Q: How does a small protein grip a surface where short nonpolar side chains lie among charged ones? The first offer little to bury, and the second are costly to pull out of water. That is the problem at this site on a SAM-dependent methyltransferase from Thioalkalivibrio.

The target sequence is: MSGGFPDHFSAVANAYARHRPDYPAELFDWLAAHTPHHERAWDCASGNGQAARGLAPHFSQVFATDAAPSLLATLPDHSGIDRVACAAEACALADGSVDLACVAQAAHWFRHPEFHDEVARVLRPGGLLAIWGYGVLRAEDPALDHLLIDFHDTTLAPWWPEERQHIRNHYRDLPFPWPEIEAPEFRITREWDRATLLGYLGTWSAIRRARAAGQDPLAALAPALQALWSNPSMPARVHWPIFLRAGLRP

The starting design, a minibinder of 65 residues, is: MEKYEHPLGYLFKKKEDAEKVKKELDKVYPDIPFRIAPIFRNKNTYYLLYSSHPEIIYEFIKKLE

Modelled complex:
């Protein structure tokens, strides 16, 4: 009987889903407050559906789109969310049909002139475009924070892909099609034990690239982490700053 | 054919049915792009036939019935 070897693609997707933090409710409250109508929201490049789930309490319908049909097929159903396989630059949405368009953690992948044209087509006048990502994990404990930032910035420096630059610049180097409105600073906050933190770090693309080259920087981090975090079940408060750009369609 | 109205157009259970209707729409409205996308809901895959003007799809399908 053939063993149930995990499909590498499916196993990576499942690990990614288990460790991704949810966005704070305050972000979606703010988005709804700055969106004049609440009938339809577009979660573009929805991925694991985090943003779509956060939008669902605020809008009568959410369209979660992604170019990857196999990814969308793996996600749980939600009565307020339709999952549609299409490209951001040629989406399955009618002219003037949405009140909010959002992109979470994905805007750096788009062909921006075509994406901006599509957003302008589907958003109603006065609708909101919101683009955000989250930065590098930070810890409340200063020693842990220093260890994690040094790991990210120094140890992993050779392994980060070049495309990560847009996230480092908080998407400020990406074009935005309309005047922006001021948004508050939001953050994702979690209380994690040591194993959960290590699992999250293991999902970083730099770790995957290092392992493909025969190196394991995460294993090299573990003794220093254990020294700072001797009780592995004691939770540490960690957070990710959210950088949000938003503007109203004229 | 098993089909359902949708805010963006029409859902078909079978891709072939969506393609048949799209082919007829393309003949009648050659200047309007109609497209088909997989859509996932209620543990099913459907095929959404959609346009920038979904009302055209609704009216066309009424005429077929």
């Amino acid at each position: 009987m053939s063993g149930g070897f995990p499909d590498h693609f499916s196993a990576v997707a499942n690990a990614y889903a288990r460790h991704r933090p949810d966005y704070p409710a305050e972000l979606f409250d703010w988005l709804a407050a700055h969106t004049p109508h609440h009938e339809r929201a577009w979660d573009c490049a929805s991925g694991n559906g985090q943003a779509a789930r956060g939008l669902a309490p605020h809008f009568s319908q959410v369209f979660a789109t992604d170019a990857a049909p196999s990814l969308l097929a793996t996600l749980p159903d939600h009565s307020g969310i339709d999952r549609v396989a299409c490209a951001a630059e040629a989406c399955a949405l009618a002219d003037g049909s949405v009140d909010l368009a959002c992109v979470a953690q994905a805007a750096h992948w788009f062909r921006h002139p075509e994406f901006h044209d599509e957003v302008a087509r589907v958003l109603r006048p006065g609708g909101l475009l919101a683009i955000w990502g989250y930065g590098v994990l930070r810890a409340e404990d200063p020693a842990l924070d220093h260890l994690l930032i040094d790991f990210h910035d120094t140890t992993l420096a050779p392994w980060w892909p070049e495309e990560r630059q847009h996230i480092r610049n908080h998407y400020r180097d990406l074009p935005f099609p309309w005047p922006e409105i001021e948004a508050p600073e939001f953050r994702i906050t979690r209380e994690w034990d040591r194993a959960t933190l290590l699992g999250y770090l293991g999902t970083w693309s730099a770790i995957r690239r290092a392992r493909a080259a025969g190196q394991d920087p995460l294993a090299a981090l573990a003794p220093a982490l254990q020294a700072l975090w001797s009780n592995p079940s004691m939770p540490a408060r960690v957070h990710w700053p959210i950088f949000l750009r938003a503007g109203l369609r004229p | 054919m098993e089909k359902y109205e949708h805010p963006l157009g029409y859902l078909f259970k079978k891709k072939e049915d969506a393609e048949k209707v799209k082919k007829e729409l393309d003949k009648v409205y050659p200047d309007i792009p109609f497209r088909i996308a997989p859509i996932f809901r209620n543990k099913n895959t459907y095929y959404l036939l959609y346009s920038s003007h979904p009302e055209i799809i609704y009216e066309f399908i009424k005429k077929l019935e």

A: Every structure and binding effect discussed here is computed, and none is measured. The starting design has no reliable placement on the target. It serves as the current lead until a variant outperforms it, and each trial makes one substitution in whichever design leads at the time.

Q: Briefly, what does K43G in the binder do to binding?

A: Essentially nothing, by prediction. Glycine removes a long, positively charged side chain from a loop and frees the backbone. Neither version settles into a trustworthy pose, so there are no contacts to compare. The starting design stays.

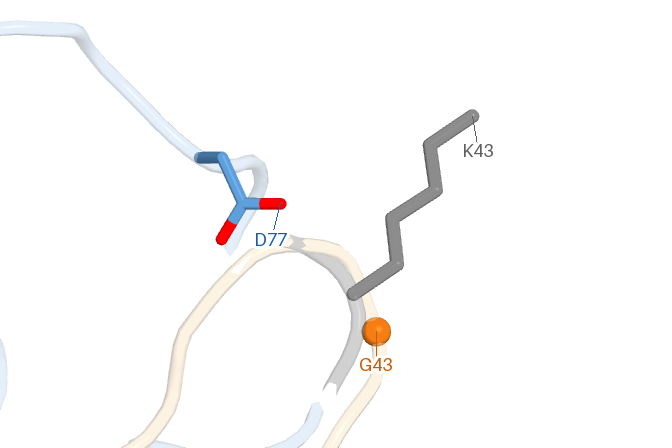
K43G near target D77, with the old side chain in gray, the new one in orange and target residues in blue. In every panel, a dashed line is a polar contact in that particular model; a bond that most other predictions lack is treated as absent in the text.

Q: Does the F40I variant enhance binding to the target?

A: No, it reduces predicted binding. Position 40 lies in the binder's third strand, where isoleucine replaces a flat aromatic ring with a smaller, branched group. Lost nonpolar surface may be the cost, though the placement is uncertain for both.

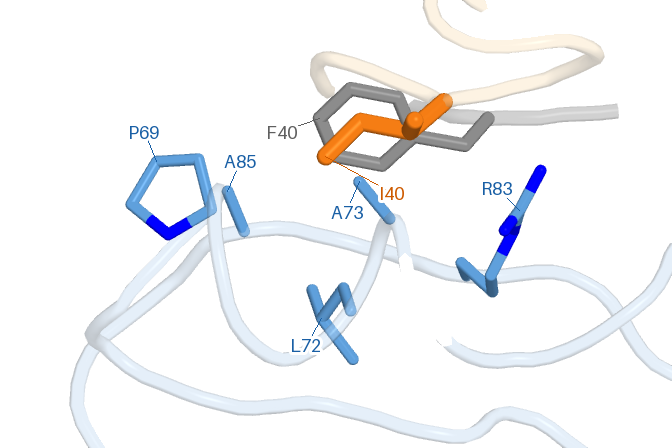
F40I with target P69, L72, A73, R83 and A85.

Q: I'm thinking about R41S for the binder. Is it worth it?

A: Probably not; binding is predicted to fall. Serine takes both reach and positive charge from the next position along that strand. Without a dependable pose, the loss cannot be tied to a particular target residue.

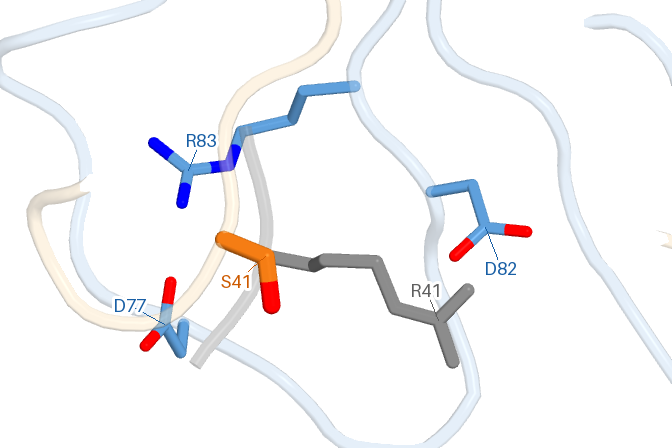
R41S with target D77, D82 and R83.

Q: Does F40S strengthen the binder's hold on the target?

A: No, modelled binding gets weaker. A small hydroxyl side chain replaces the ring, and the binder still has no definite place to sit. Together with F40I, this suggests that shrinking the side chain here is unhelpful, whatever its polarity.

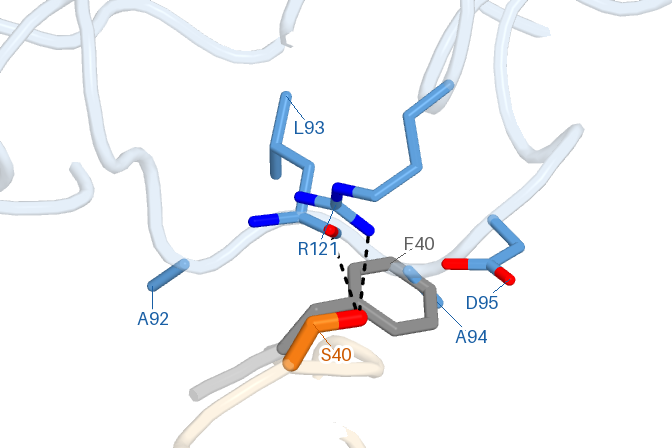
F40S, with the old binder laid onto the new pose, beside target A92, L93, A94, D95 and R121.

Q: Is N42E expected to raise or lower affinity?

A: It is expected to lower it. A neutral amide in a binder loop becomes a longer, negatively charged side chain. Repulsion from acidic target residues is conceivable, but neither complex is defined well enough to show it.

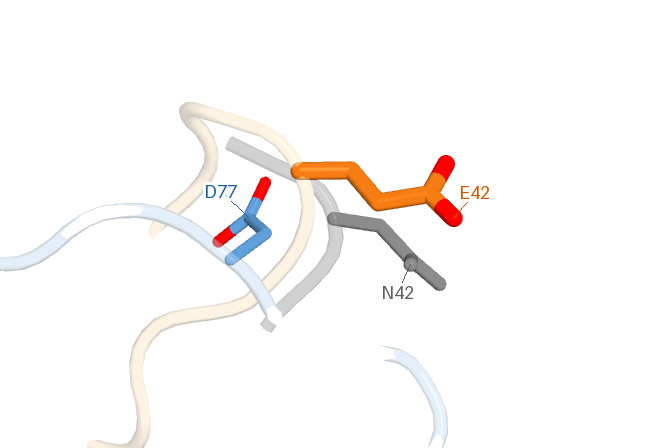
N42E with target D77.

Q: Is the F40M variant worse at binding than the current lead?

A: Yes, it is predicted to be worse. Methionine keeps this strand position nonpolar but trades a rigid ring for a flexible chain. The pose remains unresolved, so it is only an inference that hydrophobicity alone is not enough here.

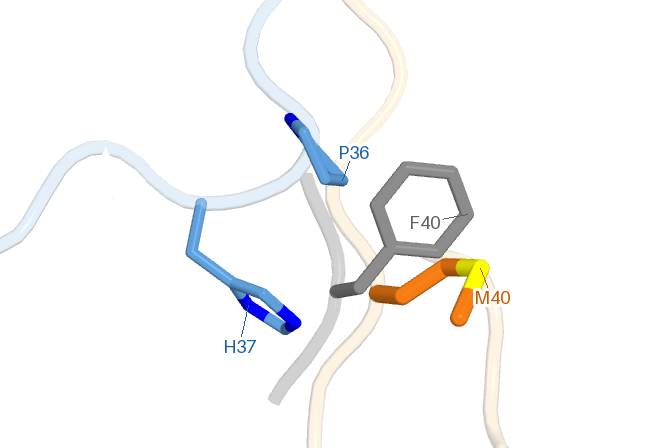
F40M, with the old binder laid onto the new pose, beside target P36 and H37.

Q: In short, what does P54F do to binding?

A: It impairs it, in the prediction. A bulky aromatic replaces proline in the binder's second helix, removing a constraint on the backbone. No reliable contacts exist on either side of the change to explain the result.

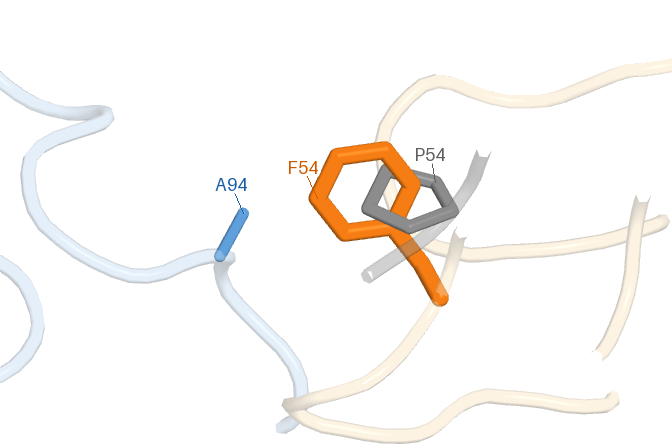
P54F with target A94.

Q: Does R41D enhance binding?

A: No, it reduces computed binding. This shortens the strand side chain and reverses its charge, with placement again uncertain. Serine and aspartate both lack arginine's length and positive charge, so either property could matter.

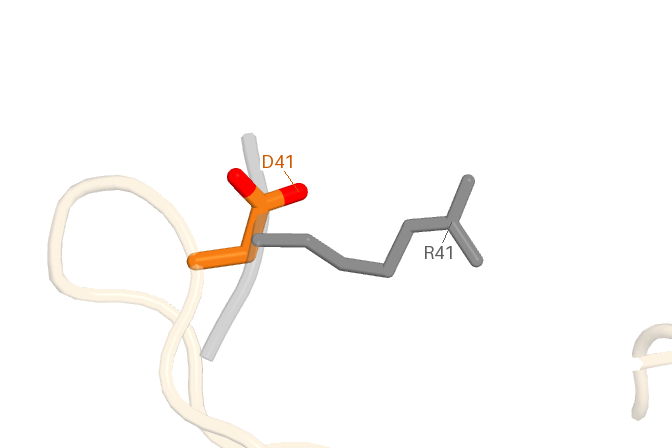
R41D, with the old binder laid onto the new pose and no target residue close enough to draw.

Q: Would I39Q be worth making?

A: Probably not, as a drop in binding is predicted. In the binder's third strand, a branched hydrocarbon well suited to strands gives way to a flexible polar amide. That may sacrifice useful nonpolar surface, though neither version docks convincingly.

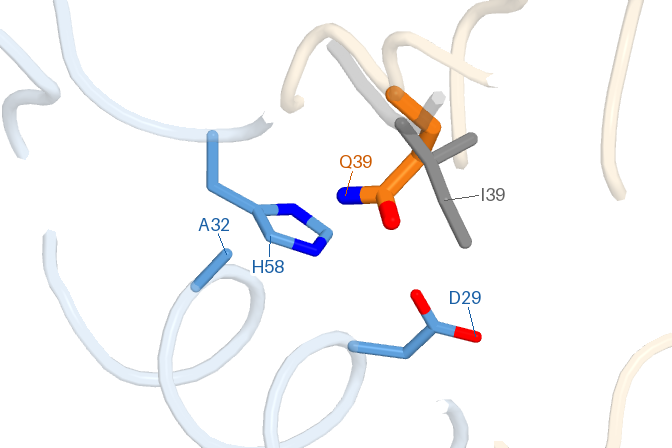
I39Q, with the old binder laid onto the new pose, beside target D29, A32 and H58.

Q: Does R41K strengthen how the binder holds on?

A: No, predicted binding stays roughly where it was, and the pose is still unsettled. Lysine preserves a long, positively charged side chain, which may be why it is tolerated where serine and aspartate are not. The starting design remains the current lead.

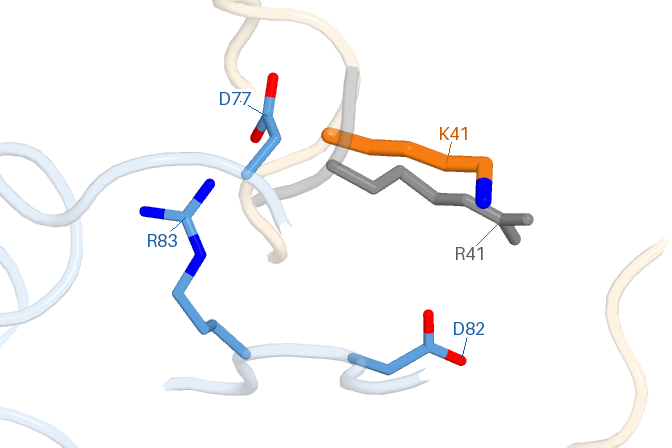
R41K with target D77, D82 and R83.

Q: Is F40W expected to be affinity-enhancing or affinity-reducing?

A: It is expected to be enhancing. With phenylalanine the binder has no clear placement, but with tryptophan it takes up a defined one. Binder W40 rests against P69, L72 and A73 in a helical part of the target, and against R83 and A85 on a target strand. Its backbone also hydrogen-bonds to the backbone of target R83, as neighboring strands do in a sheet.

The broad, rigid indole plausibly spans helix and strand in a way that phenylalanine cannot, and that isoleucine, methionine and serine are still less suited to. F40W is carried forward as the current lead.

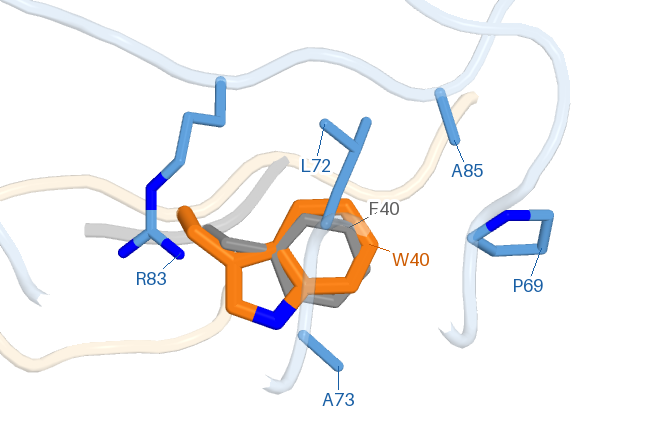
F40W with target P69, L72, A73, R83 and A85.

Q: Does adding Y50V make it a worse binder than the current lead?

A: Yes, it is worse by prediction. Y50, in the binder's fourth strand, lies against C91 and A92 in a target loop. With valine, the binder loses its defined pose. Valine suits a strand but is probably too short to reach that loop, which suggests that W40 needs support from elsewhere. Y50 is kept.

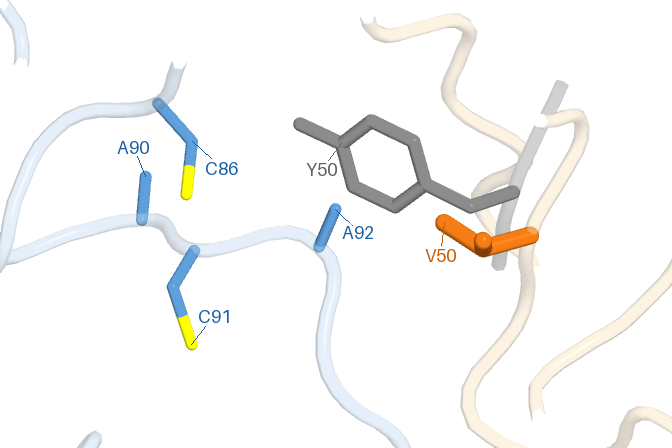
Y50V with target C86, A90, C91 and A92.

Q: Briefly, I39H and binding?

A: It impairs predicted binding severely. In the current lead, binder I39 touches target D82 and V84, on the same strand that W40 engages. With histidine, no reliable placement survives. The polar imidazole may be a poor partner for the hydrocarbon of V84, consistent with the setback from glutamine in the starting design.

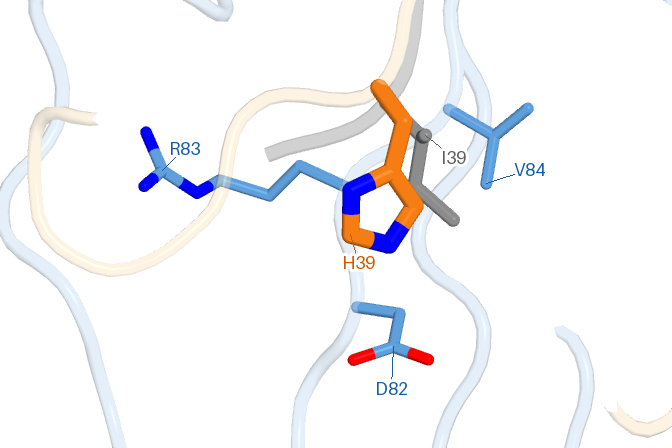
I39H, with the variant laid onto the earlier design's pose, beside target D82, R83 and V84.

Q: Does the I39Y variant enhance binding to the target?

A: Yes, it greatly enhances predicted binding. Tyrosine keeps isoleucine's contacts with target D82 and V84 and adds a hydrogen bond to D82. Its ring can cover nonpolar surface while its hydroxyl can donate to a carboxylate. Glutamine and histidine can donate too, so the likely advantage is tyrosine's combination of reach, nonpolar area and a polar tip.

The interface also shifts elsewhere. Binder L8 gains contact with target A94, binder R35 meets target A90, and binder Y50 hydrogen-bonds to the A90 backbone. Meanwhile L8 leaves target F63, and hydrogen bonds are lost from binder H6 to target D82 and from the binder's K43 backbone to target D77. The gain may therefore owe something to this broader resettling. The F40W/I39Y design becomes the current lead.

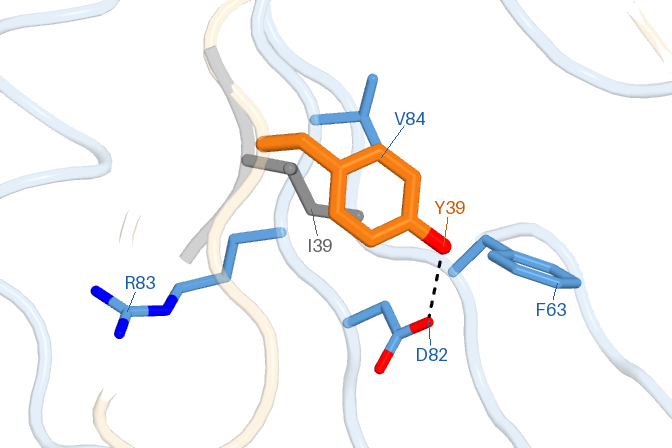
I39Y with target F63, D82, R83 and V84.

Q: What about H53K for the binder? Is that worthwhile?

A: Probably not; weaker binding is expected. This loop position makes no persistent contact with the target as either histidine or lysine, so the contacts do not explain the decline. H53 stays.

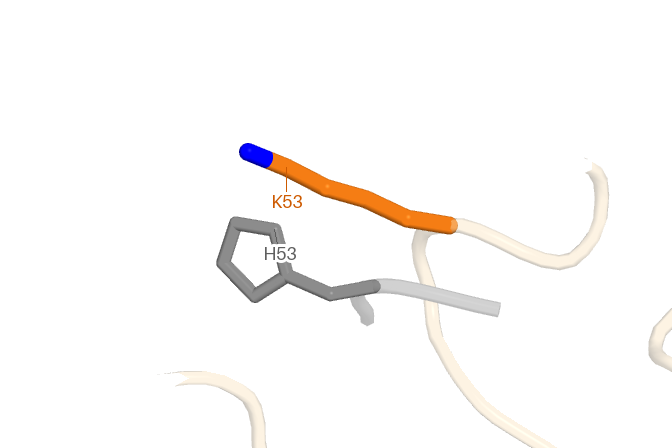
H53K, with no target residue close enough to draw.

Q: Does R35M tighten the binder's hold?

A: No, modelled binding gets much weaker. R35, in the binder's third strand, leans on target A90, whereas methionine keeps no lasting contact with the target. The penalty is large for losing contact with an alanine, so arginine's length or charge may also help in ways the contacts do not reveal. R35 is retained.

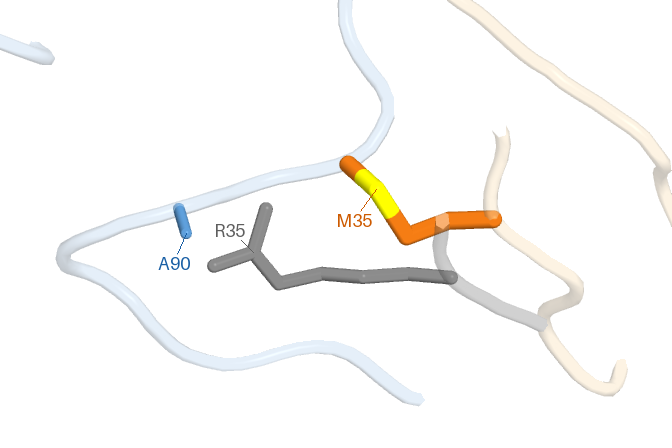
R35M with target A90.

Q: Which design comes out best overall?

A: The I39Y/F40W design, which is predicted to bind far better than the start and has a confidently modelled interface.

Its sequence is: MEKYEHPLGYLFKKKEDAEKVKKELDKVYPDIPFRIAPYWRNKNTYYLLYSSHPEIIYEFIKKLE

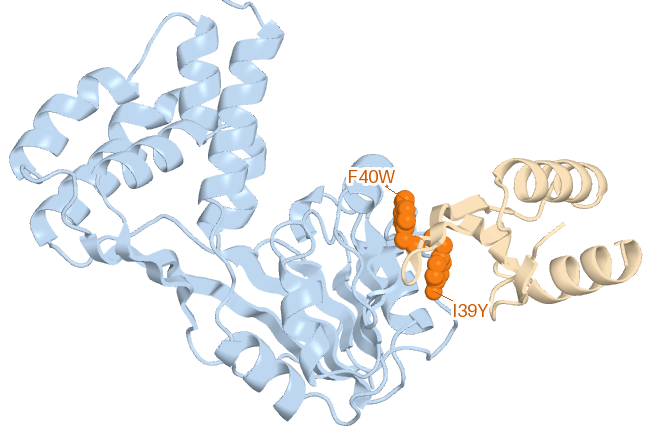
The whole final complex, with the target in pale blue, the binder in pale orange and the side chains changed by I39Y/F40W as orange spheres.

Q: So what does this target want from a binder?

A: The predictions favor a binder strand laid along the target strand from D82 to A85, with backbone hydrogen bonds from binder P38 to target A85 and from binder W40 to target R83. On that binder strand, they favor a large aromatic at position 40, with tryptophan reaching across to target P69, L72 and A73. At position 39 they favor tyrosine, which covers target V84 and hydrogen-bonds to D82. Binder R41 also touches D82, and the trials on the starting design suggest keeping it long and positively charged.

The target loop from A90 to A94 supplies the other foothold. There the predictions favor keeping binder Y50 and R35, while binder L8, untested by substitution, lies against target A92, L93 and A94.

They disfavor smaller or nonaromatic side chains at binder position 40, glutamine or histidine at 39, serine or aspartate at 41, valine at 50 and methionine at 35. N42E, H53K and P54F are also predicted to weaken binding, though no contact shows why.